# Substitutions in a minibinder against bacterial peptide deformylase

The target is a bacterial peptide deformylase.

Target sequence: MSILKILLYPDNRLRNKAEYVNSIDNNTQIIINNLLDTLYYNKGIGLSATQVNIHKKIIVLNIEKEIILINPELIYKSNEKIDYIKEGCLSIPNIFYSVPRYKTIKIKALDRNGNKLIINSKNNYLLSICIQHEIDHLNGKLFIDYLSELKKSIIFRKINKYIKINDINK

Starting binder sequence: GPSHYEILLSMFSPEFRKFVEENFGEALREALEKGDFEEAKRLIEEAAEEAGLEQLIEIAFANIDAMAE

Predicted structure:
């Protein structure tokens, strides 16, 4: 069990693009387990390896069940979008905004054993939103990138206050 | 556009949505219609805890808070 340190906005390492996973070996399994431990400890629903400074295309989800996505690729996206469901991010604590997302998606990926996995989000809108959110992380994109510079500066000040409080309490 | 109740339930899988509708739906709809967002939060928290889906509570609360704005 190992709880990894989650990078906080505006850490520039959140902007690093993740590399394709060429082989799924014992080290990959350790990374996945540590991501899951970190996700559960923080009571989150999704976490990308980018958020813990591991630049590999690995995502872990726990929305209603545990899902591991390696090398995820979007293969279908609906014409319709959703813009009224709020998102949060473990790298941007206590900040919730809605941003436009495809209503329905289909992705292909590998599971942790290297087997092909196809997910169709269908009518599960939180699943659709969360997968898109986590894939964005692998590309160095944050959900707040849709927001005005003024809103981002306000978020920056809130995150700095959060960091200061946690440092004092250590 | 969709009601507050429809927005909230659209977030969930069909399975959890059915659980909420069957066990909490009447009270949750009434709370949201009255603007009693603290009661709506209490109800959804109870539903998530009973279903073993506590990870959904924070995002559900954020979406209920957006309804109060």
């Amino acid at each position: 069990m190992s709880i990894l340190k989650i990078l906080l906005y505006p850490d520039n390492r959140l902007r690093n693009k993740a590399e394709y996973v060429n082989s799924i070996d014992n080290n990959t399994q350790i990374i996945i387990n540590n991501l899951l431990d970190t996700l559960y400890y923080n009571k989150g629903i999704g976490l990308s390896a980018t958020q813990v400074n591991i630049h590999k295309k690995i995502i872990v989800l726990n929305i209603e069940k545990e899902i591991i996505l390696i090398n995820p690729e979007l293969i279908y996206k609906s014409n319709e979008k959703i813009d009224y469901i709020k998102e949060g991010c473990l790298s941007i604590p206590n900040i919730f905004y809605s941003v436009p997302r495809y209503k329905t998606i289909k992705i292909k990926a590998l599971d942790r054993n290297g087997n092909k996995l196809i997910i169709n989000s269908k009518n599960n809108y939180l699943l659709s939103i969360c997968i898109q959110h986590e894939i964005d992380h692998l590309n160095g994109k944050l959900f707040i990138d849709y927001l005005s510079e003024l809103k981002k500066s306000i978020i920056f000040r809130k995150i700095n206050k959060y960091i200061k409080i946690n440092d004092i309490n250590k | 556009g969709p009601s507050h109740y429809e927005i909230l339930l659209s977030m969930f899988s069909p399975e959890f949505r059915k659980f909420v509708e069957e066990n909490f739906g009447e009270a949750l709809r009434e709370a949201l219609e009255k603007g009693d967002f603290e009661e709506a939060k209490r109800l959804i928290e109870e539903a998530a805890e009973e279903a073993g889906l506590e990870q959904l509570i924070e995002i559900a609360f954020a979406n209920i808070d957006a309804m109060a704005e």

All structures and effects on binding described here are model predictions, and none has been tested experimentally.

## 1. L53K

L53K, in the loop before the binder's fourth helix, gives a poorer predicted binder than the starting design. Leucine packs against target E64, whereas lysine hydrogen-bonds to that residue's backbone without forming a salt bridge. Binder S13 also loses its backbone hydrogen bond to E64, so the new bond may not repay what it displaces.

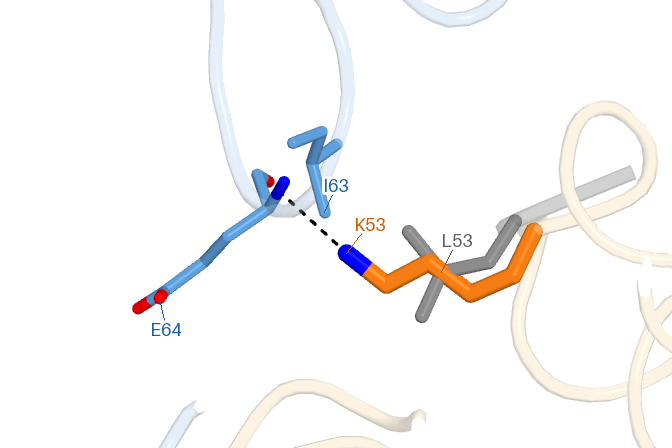
L53K near target I63 and E64, with the old side chain in gray, the new one in orange and target residues in blue. In every panel, a dashed line is a polar contact in that particular model; the text goes by what most predictions agree on, which may be fewer bonds.

## 2. L56Y

With L56Y, in the fourth helix, the design is a far poorer predicted binder. Leucine rests on target I63, and tyrosine reaches E64 and L126 as well. Although binder P2 gains contact with target Y84, binder M11 comes away from L126 and S13 loses its backbone bond to E64. The ring probably fits this space badly and unsettles its neighbors.

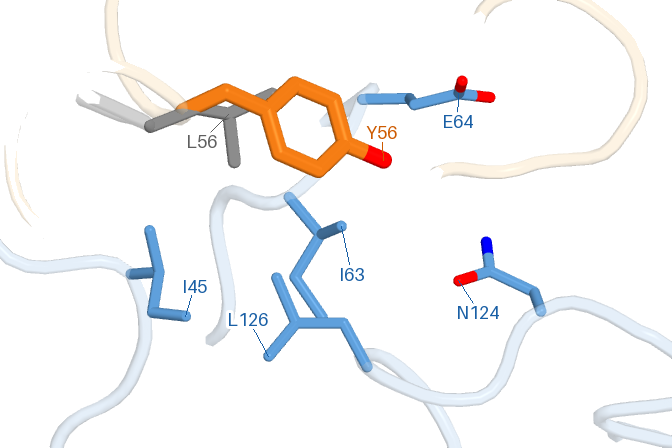
L56Y with target I45, I63, E64, N124 and L126.

## 3. F12Q

F12Q, in the loop after the first helix, makes a much poorer predicted binder. Phenylalanine only grazes target E64, N123 and N124, yet the glutamine variant cannot be placed reliably on the target. The ring may matter mainly for holding the binder's own loop in shape.

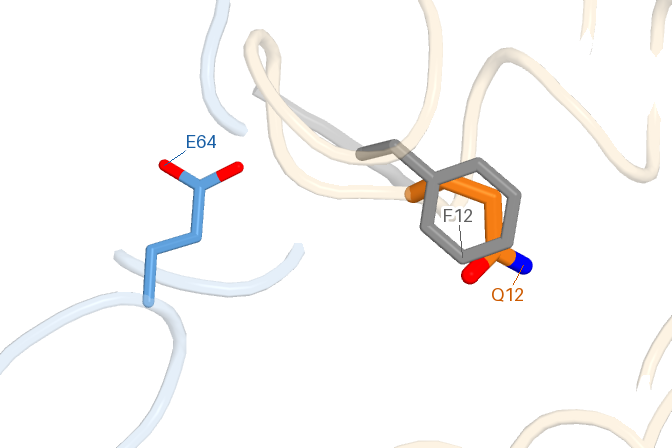
F12Q beside target E64.

## 4. I59F

The fourth-helix substitution I59F yields a poorer predicted binder. Isoleucine lies against target E87, F96 and L126. Phenylalanine keeps L126 and gains I85 but gives up E87 and F96, and binder M11 no longer packs against L126. Shape therefore seems to matter here as well as hydrophobicity.

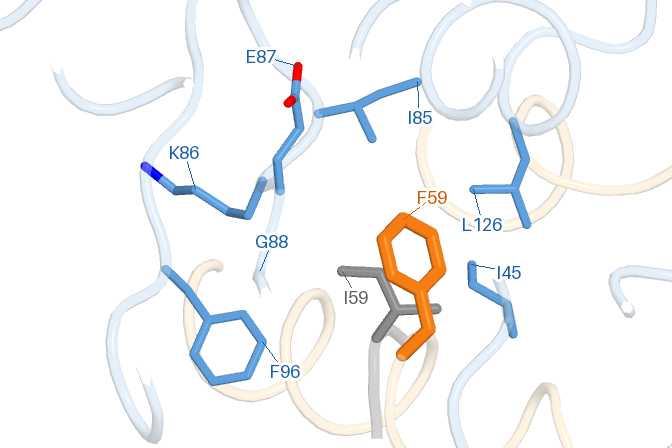
I59F among target I85, E87, F96, L126 and their neighbors.

## 5. S10Q

S10Q, in the first helix, is neither a better nor a poorer predicted binder. Both side chains touch target Y125, and glutamine adds a hydrogen bond to target Y84, perhaps of little net value because water competes for such bonds. The substitution is not kept.

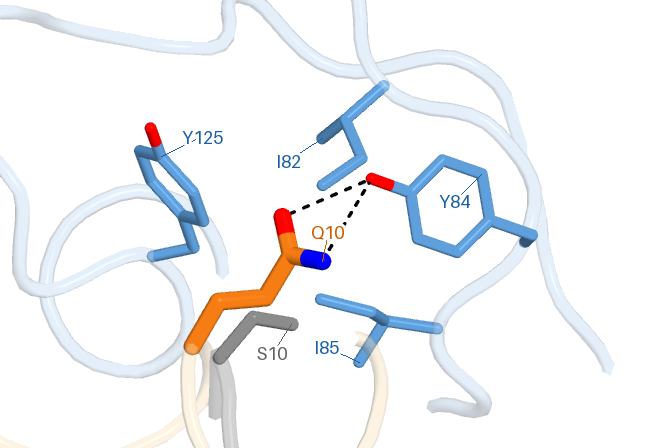
S10Q with target I82, Y84, I85 and Y125.

## 6. N63K

A far poorer predicted binder results from N63K, in the fourth helix. Asparagine lies against target K86 and hydrogen-bonds to its backbone, while the lysine variant has no dependable binding position. Removing a short amide suited to that backbone and placing a positive charge near K86 could both contribute.

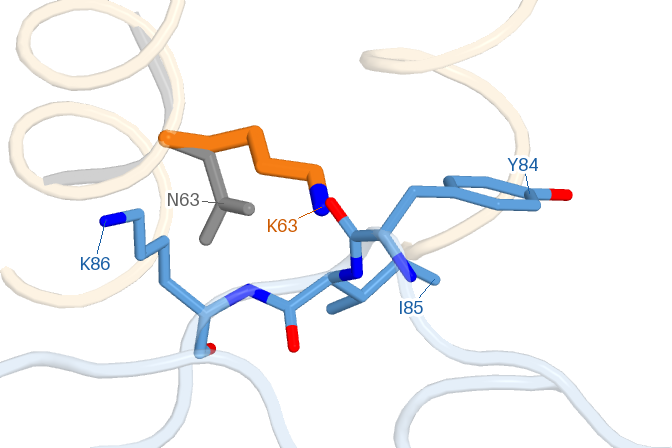
N63K laid onto the earlier design's pose, with target Y84, I85 and K86.

## 7. S13T

S13T, in the loop after the first helix, is a poorer predicted binder. Serine hydrogen-bonds to target E64 through both its backbone and its side chain. Threonine keeps the side-chain bond and packs against E64 and target N124, but the backbone bond disappears, as does the packing of binder M11 on target L126. The extra methyl group may nudge the loop out of position.

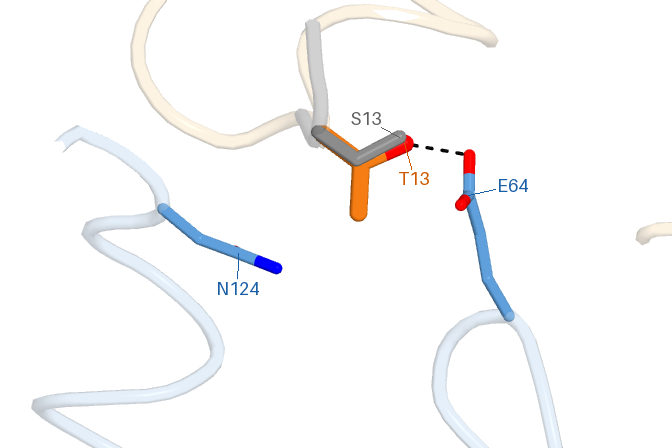
S13T with target E64 and N124.

## 8. L56A

L56A leaves the design a much poorer predicted binder. With alanine replacing the leucine that meets target I63, no convincing complex emerges. Since tyrosine also fares badly, this fourth-helix site appears to need a nonpolar side chain of intermediate size.

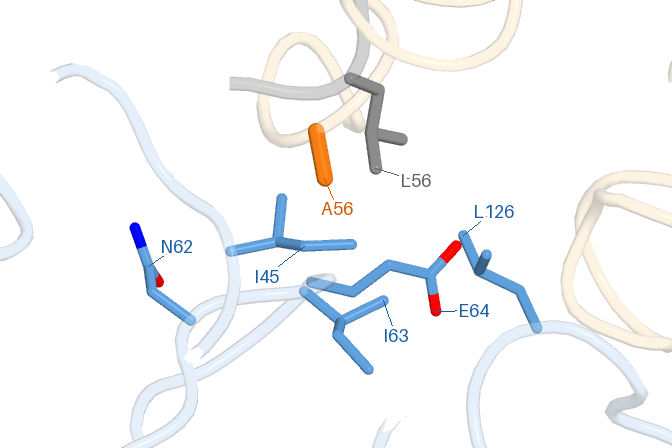
L56A with target I45, N62, I63, E64 and L126.

## 9. F12D

F12D produces a far poorer predicted binder. The light contacts of this loop residue with target E64, N123 and N124 give way to an uncertain binding position. Aspartate could be repelled by E64, but neutral glutamine does badly too, making loss of the ring the likelier shared cause.

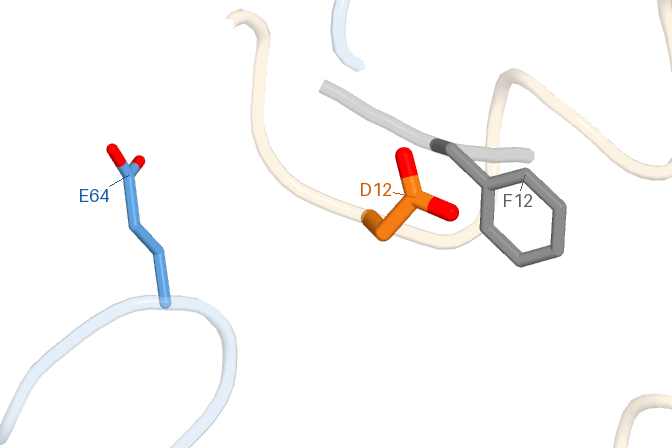
F12D beside target E64.

## 10. E69I

At the binder's C-terminus, E69I gives a much poorer predicted binder. Glutamate only brushes target K86, yet the isoleucine variant has no reliable placement. So light a contact does not explain the size of the effect, although attraction between the opposite charges may play a part.

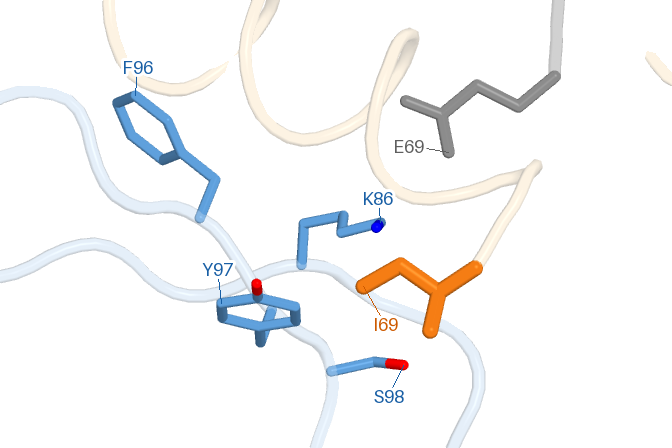
E69I laid onto the earlier design's pose, with target K86, F96, Y97 and S98.

## 11. A48L

A48L, in the third helix, makes a better predicted binder. Neither alanine nor leucine has a persistent contact with the target, so the interface offers no explanation. The larger side chain may improve packing within the binder. This becomes the best design so far, and L48 is carried forward.

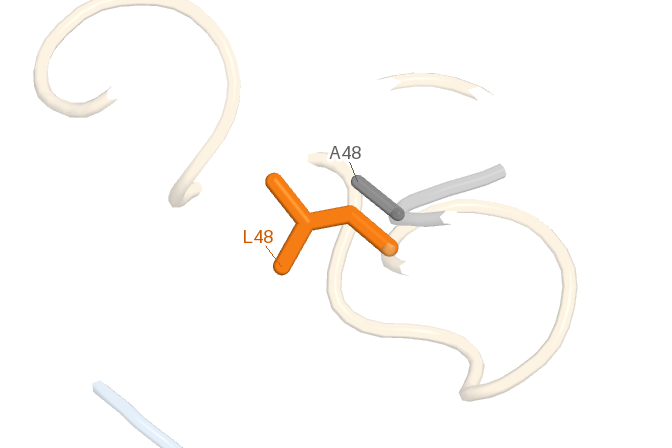
A48L, with no target residue close enough to be drawn.

## 12. F12Y

Added to A48L, F12Y gives a better predicted binder. Tyrosine skims target E64, N123 and N124 just as phenylalanine does, and binder M11 loses its backbone hydrogen bond to target L126. These contacts do not account for the gain, though tyrosine preserves the ring that may support the loop. The best design so far now carries both A48L and F12Y.

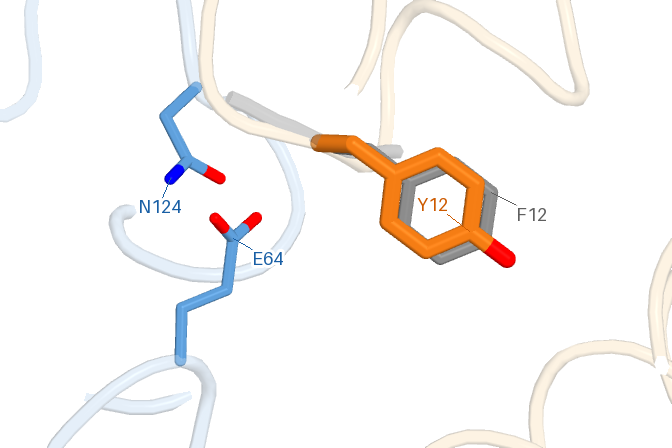
F12Y with target E64 and N124.

## 13. A62E

A62E, in the fourth helix, is a far poorer predicted binder than the best design so far. Both residues sit against target F96, so the contact itself survives. The likely cost is pressing a larger, charged side chain, which prefers water, against a nonpolar ring.

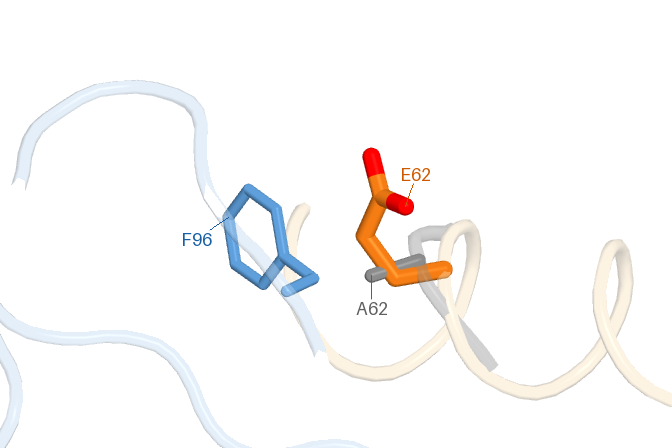
A62E with target F96.

## 14. I7Y

The first-helix substitution I7Y leads to a poorer predicted binder. Tyrosine packs against target Y84, as isoleucine does. Binder S10 gains a hydrogen bond to Y84, and M11 recovers its backbone bond to target L126, so the contacts leave the decline unexplained.

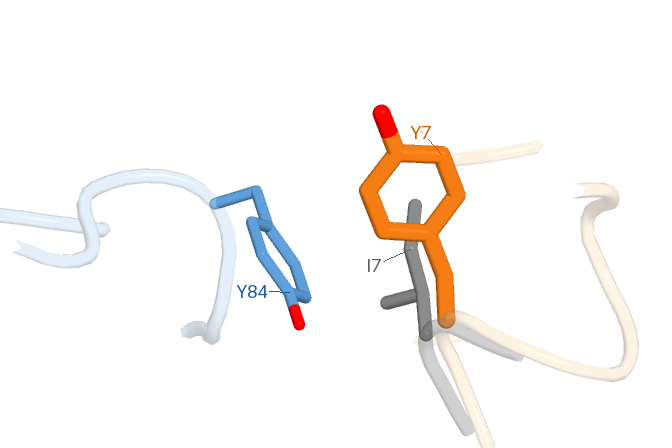
I7Y with target Y84.

## 15. I7R

I7R is about as good a predicted binder as the best design so far. Arginine takes over the packing against target Y84, and binder S10 and M11 gain the same hydrogen bonds as with I7Y. Its flexible chain may adapt to Y84 more easily than a rigid ring does. Isoleucine is retained.

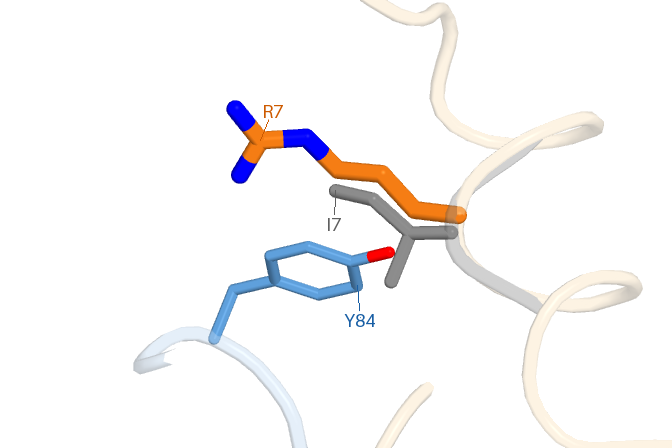
I7R with target Y84.

## 16. A66G

Near the end of the fourth helix, A66G makes a poorer predicted binder. Alanine packs against target K86, which glycine hardly reaches. Binder E69 gains a salt bridge to K86, but this apparently fails to offset the lost methyl group and glycine's tendency to loosen helices.

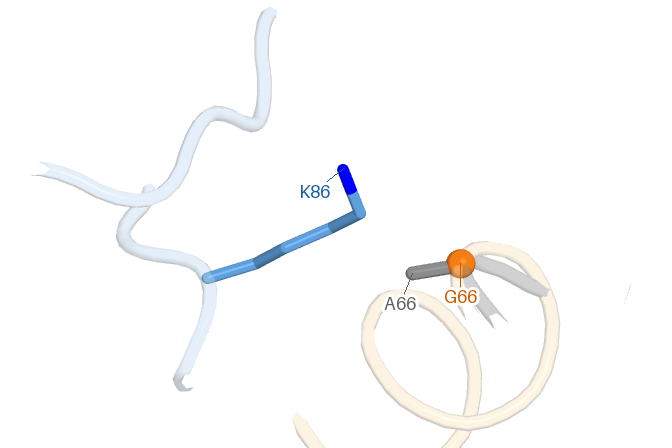
A66G with target K86.

## 17. Y12Q

With Y12Q, the design becomes a much poorer predicted binder. Glutamine keeps the faint contacts with target E64, N123 and N124, but the interface shifts elsewhere. Binder S10 loses a backbone hydrogen bond to target Y125, binder I59 leaves target L126, and binder E15 comes close to the like-charged E64. This again suggests that an aromatic residue in this loop organizes the surrounding binding surface.

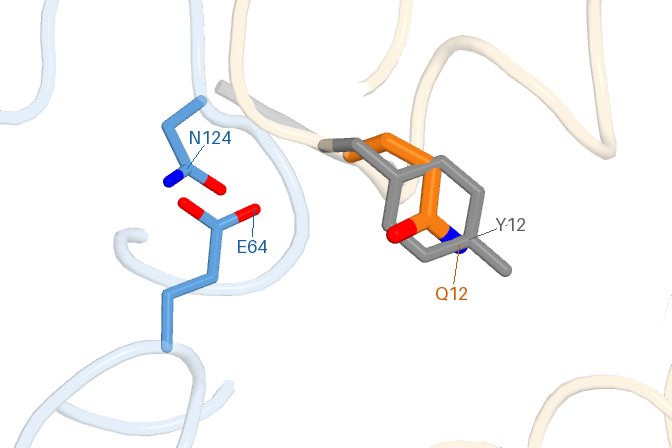
Y12Q with target E64 and N124.

## 18. M11R

M11R, in the first helix, yields a far poorer predicted binder. Methionine nestles against target I85 and L126, whereas the arginine variant finds no convincing position on the target. Burying a charge between these hydrophobic side chains is probably too costly.

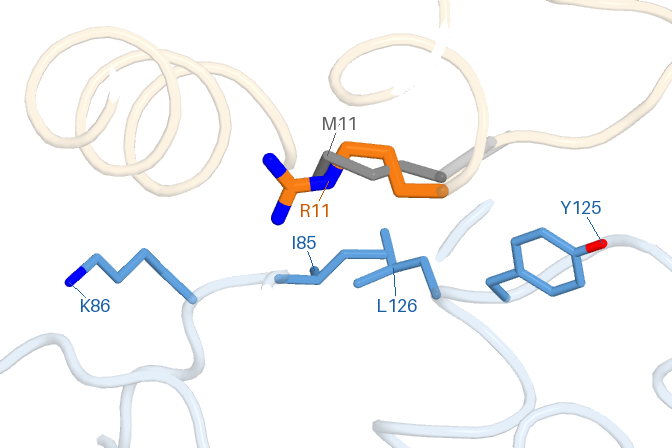
M11R with target I85, K86, Y125 and L126.

## The final design and what the target favors

The best design overall is design 12, which carries F12Y and A48L. It is a better predicted binder than the starting design, and its interface is modelled with confidence.

Final binder sequence: GPSHYEILLSMYSPEFRKFVEENFGEALREALEKGDFEEAKRLIEEALEEAGLEQLIEIAFANIDAMAE

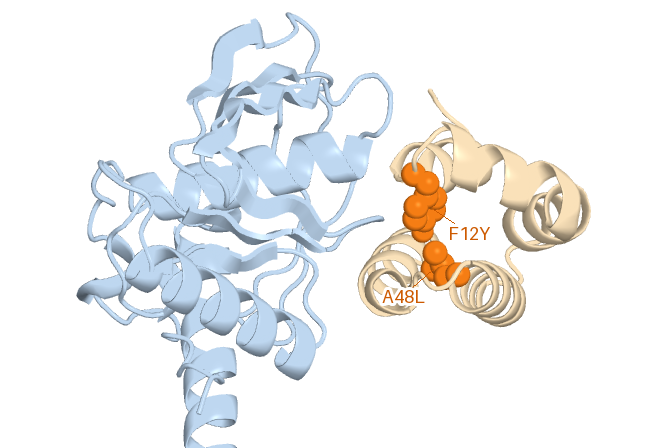
The final complex, with the target in pale blue, the binder in pale orange and the side chains that differ from the start as orange spheres.

The predictions favor a closely fitted nonpolar center: binder M11 against target I85 and L126, L56 against I63, I59 against E87, F96 and L126, and the small A62 against F96. They disfavor arginine at 11, glutamate at 62, aromatic rings at 56 and 59, and trimming 56 to alanine.

Around this center, they favor short polar side chains, with binder S13 hydrogen-bonded to target E64 and binder N63 to the backbone of target K86. Binder Q55 bonds to the backbone of target I63, and binder R17 to that of target N123, though neither is varied here. At the edges, binder L53 is preferred to lysine beside target E64, and binder A66 and E69 are preferred to glycine and isoleucine, respectively, beside target K86. There is more freedom near target Y84 and Y125, where binder position 7 accepts arginine, though not tyrosine, and position 10 accepts glutamine.

Finally, the predictions favor an aromatic residue at binder position 12, with tyrosine the best of those tried, and leucine over alanine at 48, although these positions make little or no contact with the target. Extra contacts alone do not reliably improve predicted binding, especially when they come at the expense of binder M11's packing or S13's backbone hydrogen bond.